# Designing a minibinder for a Cellvibrionaceae N-acetyltransferase

The target is an N-acetyltransferase from Cellvibrionaceae.

Target sequence: MNDMIVNLYHTPSQSIAQEKQAALKKQKIYIQRALPIDKQSICEFVRSHFFSICPGWEDECATSLYRQPTSCFVAIHNREVIGFACYDGSAKGVIGPIGVAEPFRKQYIATVLLHHCLTAMKMEGYAYAVITCAFSTEFYQRTCNAHLLPVPEKTPDIYQRLIHNNPSAPPSHSALIK

Starting binder: MSRRDRRLFRDLLRILAFLVDRYFYYARVTGQSPESFNVDEIIDVFKKLLEEDGADFDAFFRRR

Structure prediction before any mutation:
Amino acid sequence: MNDMIVNLYHTPSQSIAQEKQAALKKQKIYIQRALPIDKQSICEFVRSHFFSICPGWEDECATSLYRQPTSCFVAIHNREVIGFACYDGSAKGVIGPIGVAEPFRKQYIATVLLHHCLTAMKMEGYAYAVITCAFSTEFYQRTCNAHLLPVPEKTPDIYQRLIHNNPSAPPSHSALIK
Amino acid sequence: MSRRDRRLFRDLLRILAFLVDRYFYYARVTGQSPESFNVDEIIDVFKKLLEEDGADFDAFFRRR
């Protein structure tokens, strides 16, 4: 587990993110702040693509979608969600989760999504942002000059949740009879 | 101290509280010791961040 902190006043120039976004637009991939009315579709995208890896991401994304304005950005292709990024979802001032559908990876979509989140957080008055449980410290170091935080080495999954996340199998027909 | 500098410091205090809650709550729920949690190391990172913004961490604690 790696936690990181971003200095929102000392991030790479937005001109690089703007250039990458323009290239995505030519491929008809649009980056936009999520609308509350799209919450169910966005949450279904997160669950269907990332549940097996990160089962808590849907809940954190849903939290970001209840805010006004939402603290979630989406990548859209052919009127479907292909990527997302959140802030203020797991806690105030925390970036993440961020994810892109596998067929659309390695096109700087996560980079542009992250820069939208950083810009929004800076405009809302945050000076610093935290990244918890970073899977790729290199990505955040390169993309937003993130700094490693000293964290305890032993962080079991149950610490991230108060309640054990053990999805039960659906009850059988005999269980429904009482 | 400038309004910007107070905001920078206040944000870092919020983050410190978040990290303390995250790691001490972790130890409580799991029955593990938080011995490896070192506030001084976090403060060193915060000093570096303030330096990047042209602010002095120690000025927040200096008294006359």

All structures shown here, and all gains, losses and ties in stability, are computed estimates rather than measurements.

## The surface around target Y128

Round 1 makes the binder mutations D11H, F18Y and L49G, which are predicted to destabilize the complex severely. In helix 1, D11 hydrogen-bonds to the backbone of target A127 and Y128, and F18 rests against target A91, V94 and T132. In helix 2, L49 covers target I5, Y128 and H147. The variant cannot be placed reliably, so its contacts are unknown, but glycine leaves no side chain for that largely nonpolar patch. The starting binder remains the template, the best design so far.

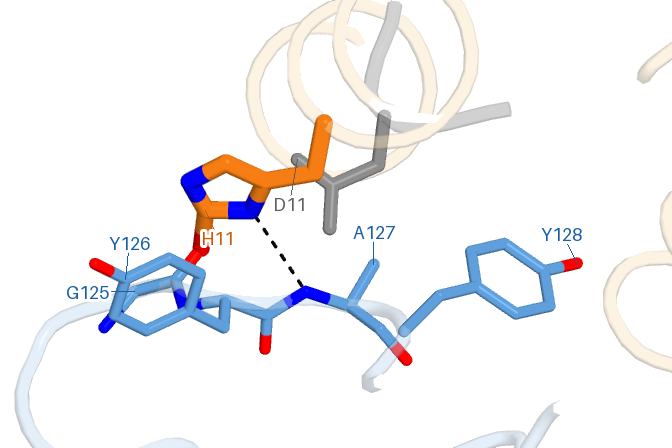
D11H beside target G125 to Y128, with the old side chain gray, the new one orange and target residues blue. In every panel, a dashed line is a polar contact in that particular model; the text goes by what most predictions agree on, which may be fewer bonds.

In round 2, L49M, E52D and D53L are also predicted to destabilize the complex greatly, leaving its geometry uncertain. Binder E52 normally hydrogen-bonds to target N7 and H147, and D53 to target N7 and Y128. Aspartate shortens the first side chain and leucine removes the polar tip of the second, so the loss may lie in this network.

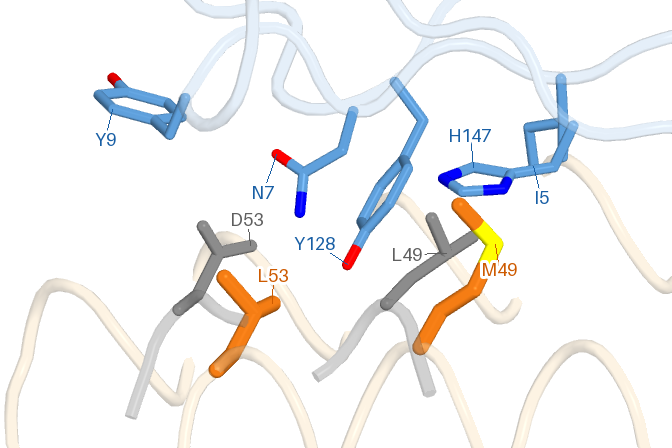
L49M and D53L near target I5, N7, Y128 and H147.

Round 3 tests D53N alone, and it is predicted to stabilize the complex. Asparagine keeps both hydrogen bonds and adds contact with target Y9. A neutral amide probably suits this site because it is cheaper to shield from water than a carboxylate. Elsewhere, binder F37 and V45 gain contact with target V151 and P150, and the L49 backbone bonds to target Y128, while binder Y26 leaves target T155. The variant becomes the template.

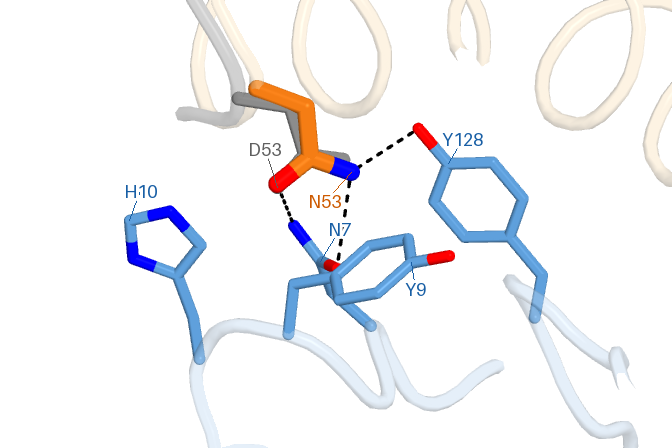
D53N among target N7, Y9, H10 and Y128.

A large predicted destabilization follows L12W, Y26A and L49W in round 4. Both leucines lie against target Y128, whereas Y26 has no persistent contact in this template. No dependable model of the variant emerges, but two tryptophans may crowd a surface that leucines already fill.

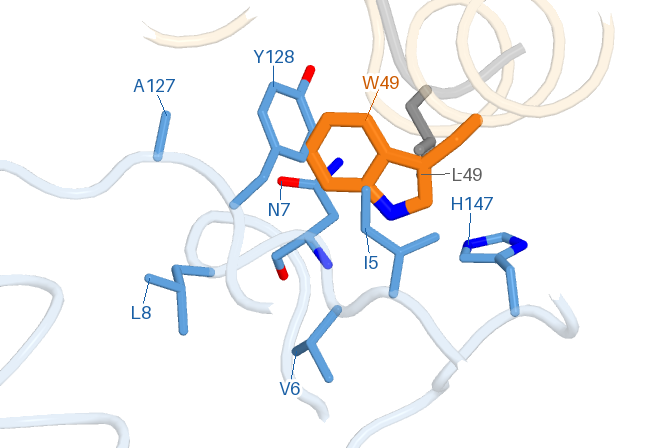
L49W, overlaid on the template's pose, near target I5, N7, Y128 and H147.

Round 5 pairs D11M with Y25I and is predicted to destabilize the complex sharply. Methionine still touches target A127 and Y128 but loses aspartate's hydrogen bonds to their backbone, and isoleucine loses tyrosine's contact with target L162. Binder L8, R14 and F18 each give up a contact too. Leaving backbone groups without a polar partner is a plausible cost, although the two mutations cannot be separated.

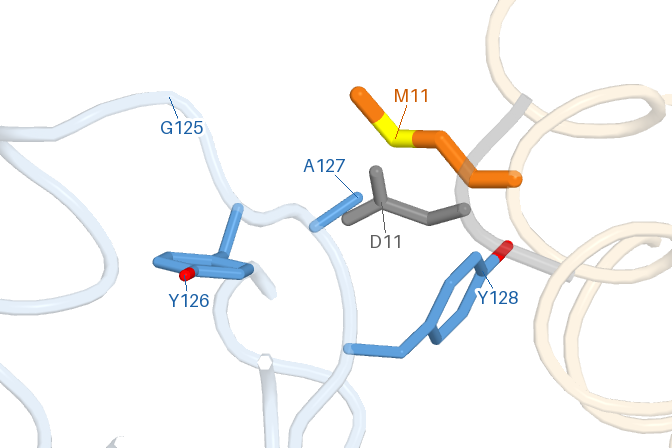
D11M beside target G125, Y126, A127 and Y128.

With L12A, E41N and L49V, round 6 is predicted to destabilize the complex heavily, and the binder's position becomes unclear. This time the two side chains against target Y128 shrink, while E41, which touches target P150, is shortened. Since larger and smaller replacements both appear in unfavorable variants, leucine's shape may matter at positions 12 and 49.

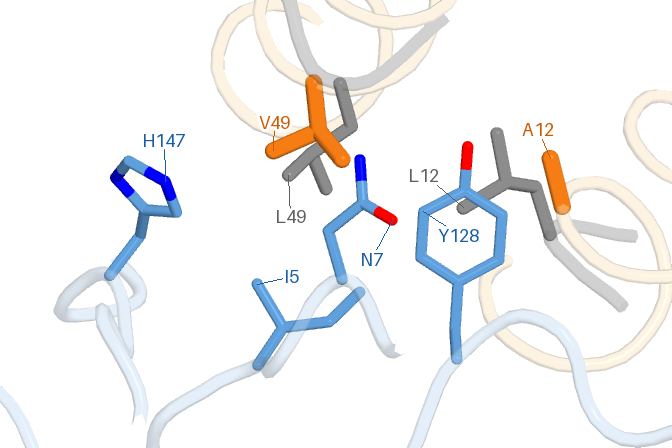
L49V and L12A near target I5, N7, Y128 and H147.

Round 7 introduces L8Q and E35D, which are predicted to stabilize the complex. Glutamine retains leucine's contacts with target Y9 and Y128, reaches target A127 and adds a hydrogen bond to Y128. Binder R4 also settles against target Y9. Position 35 lies in a loop with no lasting target contact before or after, so glutamine's ability to both pack and bond is the likelier explanation. Both mutations enter the template.

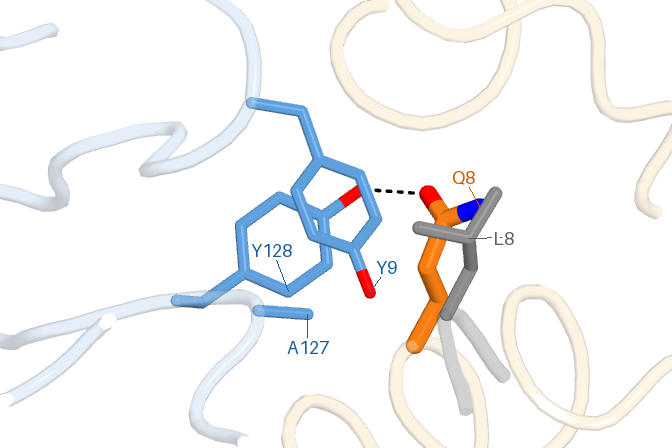
L8Q beside target Y9, A127 and Y128.

## The target's 150s segment and the Y9 edge

In round 8, F18Y, L19V and R22I are predicted to destabilize the complex drastically. In the current template, F18 only grazes target Y159, while L19 and R22 lean on target I158. The variant has no trustworthy placement. Valine and isoleucine branch close to the backbone, so they may reach less well and fit helix 1 less comfortably.

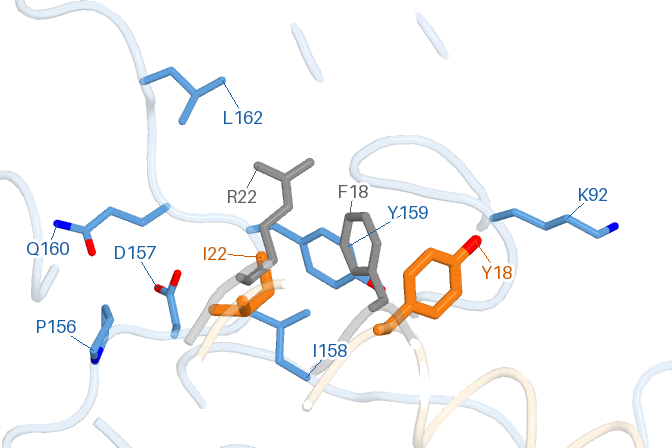
R22I and F18Y near target K92, I158, Y159 and L162.

Round 9 combines Q8I, S36D and N53D, and the predicted result is a strongly destabilized complex of uncertain structure. Isoleucine cannot make glutamine's hydrogen bond to target Y128, and N53D undoes round 3. S36D adds charge where the binder's loop touches target P152. All three could contribute.

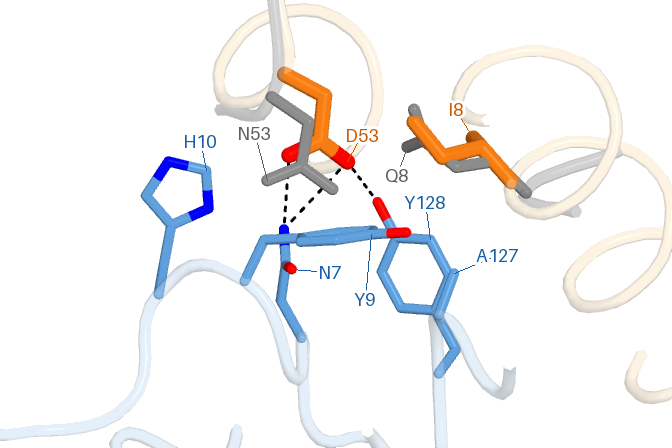
N53D and Q8I near target N7, Y9, A127 and Y128.

R22V, the sole mutation of round 10, is predicted to destabilize the complex markedly. Arginine contacts target I158 here, and in the starting binder it forms a salt bridge with target D3. Although the variant's contacts cannot be established, the loss belongs to this position. Together with R22I, it suggests a need for length, positive charge or helix preference that a short, branched hydrophobe cannot meet.

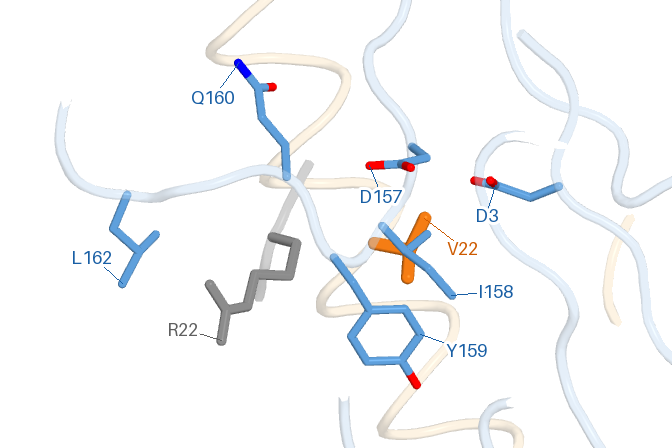
R22V, overlaid on the template's pose, near target D3, I158 and Y159.

Round 11, with L12R, Y23F and I42M, is predicted to destabilize the complex profoundly and gives no clear binding arrangement. Binder Y23 touches target V151, T155 and I158 and hydrogen-bonds to target D3 through a hydroxyl that phenylalanine lacks. L12R puts a charge against target Y128, and I42M reshapes the contact with target P150. Their individual effects are unresolved.

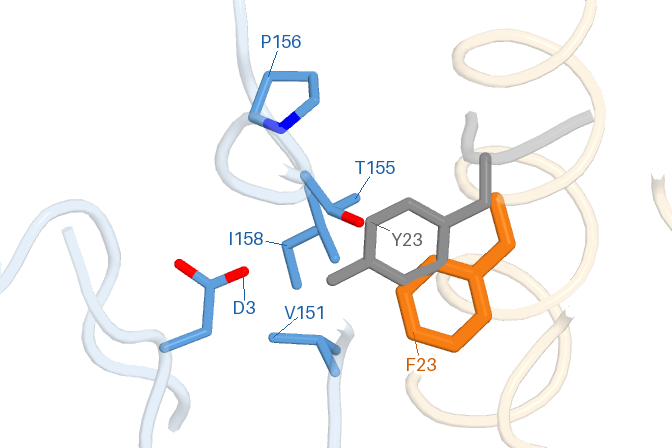
Y23F, overlaid on the template's pose, near target D3, V151, T155 and I158.

For Y25R and D44E in round 12, the predicted stability is essentially unchanged. Arginine keeps tyrosine's contact with target L162, which isoleucine lost in round 5, so reach may matter more than a ring. Position 44 makes no regular target contact in either form. Binder R22 gains a salt bridge to target D3, while binder E52 loses its bond to target H147. Neither mutation is carried forward.

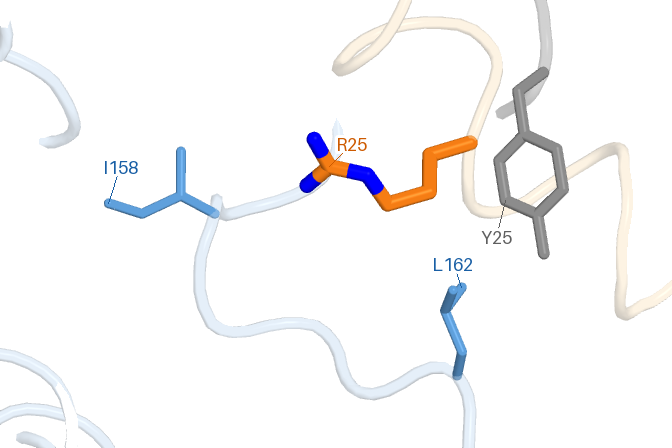
Y25R beside target I158 and L162.

Round 13 makes F18W and Y23I, which are predicted to destabilize the complex greatly. Isoleucine removes both the ring at position 23 and its hydrogen bond to target D3, while tryptophan enlarges a residue that only skims target Y159. Without a credible model of the variant, crowding and lost contact are both possible causes.

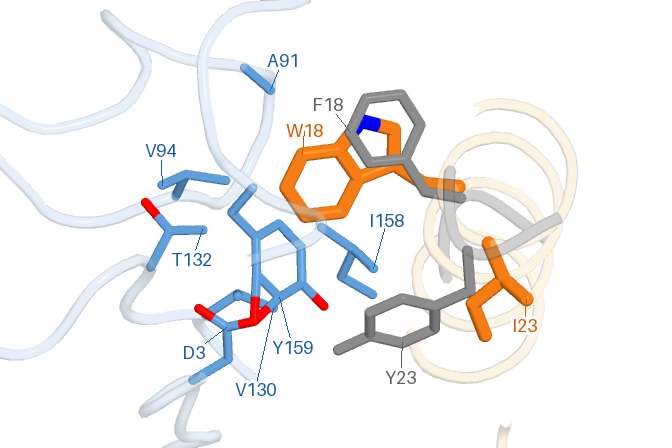
F18W and Y23I near target D3, A91, T132, I158 and Y159.

## Around target H147 and P150

In round 14, L12E, L50M and E52M are predicted to destabilize the complex severely, leaving the binder's placement in doubt. L12E brings a carboxylate to the nonpolar contact with target Y128, which L50 only brushes. E52M removes the group that hydrogen-bonds to target N7 and H147. The polarity of positions 12 and 52 is thus reversed, probably to the detriment of both sites.

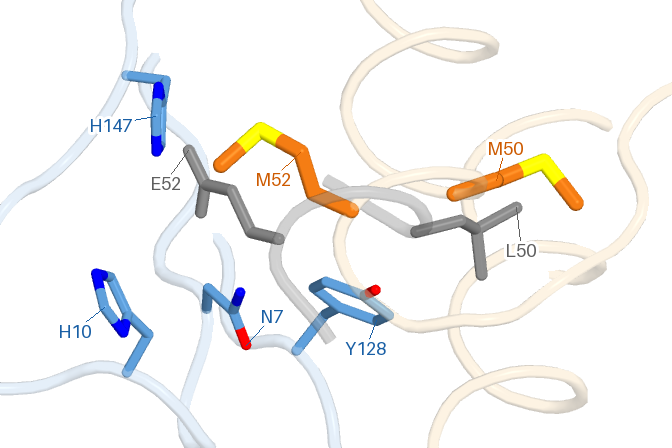
E52M and L50M, overlaid on the template's pose, near target N7, H10, Y128 and H147.

Round 15 brings R4K, E41A and K48E, and they are predicted to stabilize the complex. Lysine stays against target Y9, alanine still meets target P150, and position 48 remains at the fringe of target H147. The one new contact is between binder Y26 and target I158. These small differences do not clearly explain the gain or single out a mutation. All three join the template.

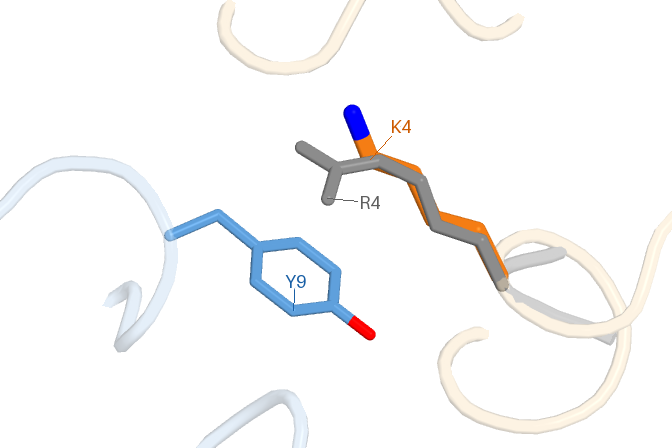
R4K beside target Y9.

## What this target asks of a binder

The best design carries R4K, L8Q, E35D, E41A, K48E and D53N. Its interface is modelled with confidence, and its complex is predicted to be far more stable than the starting one.

Final binder: MSRKDRRQFRDLLRILAFLVDRYFYYARVTGQSPDSFNVDAIIDVFKELLEENGADFDAFFRRR

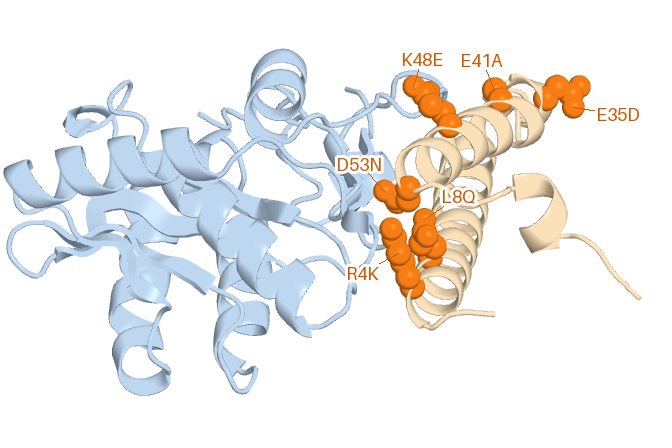
The final complex, with the target pale blue, the binder pale orange and side chains that differ from the start as orange spheres.

The predictions favor a nonpolar center surrounded by hydrogen bonds. Binder L12, I15, F46 and L49 cover the patch formed by target I5, Y128 and V130. Around them, binder D11 bonds to the backbone of target A127 and Y128, Q8 to Y128, E52 to N7 and H147, and N53 to N7 and Y128. The preference for a neutral amide over aspartate at position 53 is isolated by a single mutation.

Farther along helix 1, the predictions favor keeping R22, the other position tested alone, which lies against target Y159 in the final model. They also favor retaining aromatic residues at 18 and 23 and a long side chain at 25 for target L162. Nonpolar residues at 37, 41, 42 and 45 cover target P150 and V151.

The changes to avoid are short, branched residues at 22 and, on the weaker evidence of combined mutations, resizing L12 or L49, charging position 12, enlarging F18, removing the Y23 hydroxyl, or placing hydrophobes at 8, 11, 52 and 53.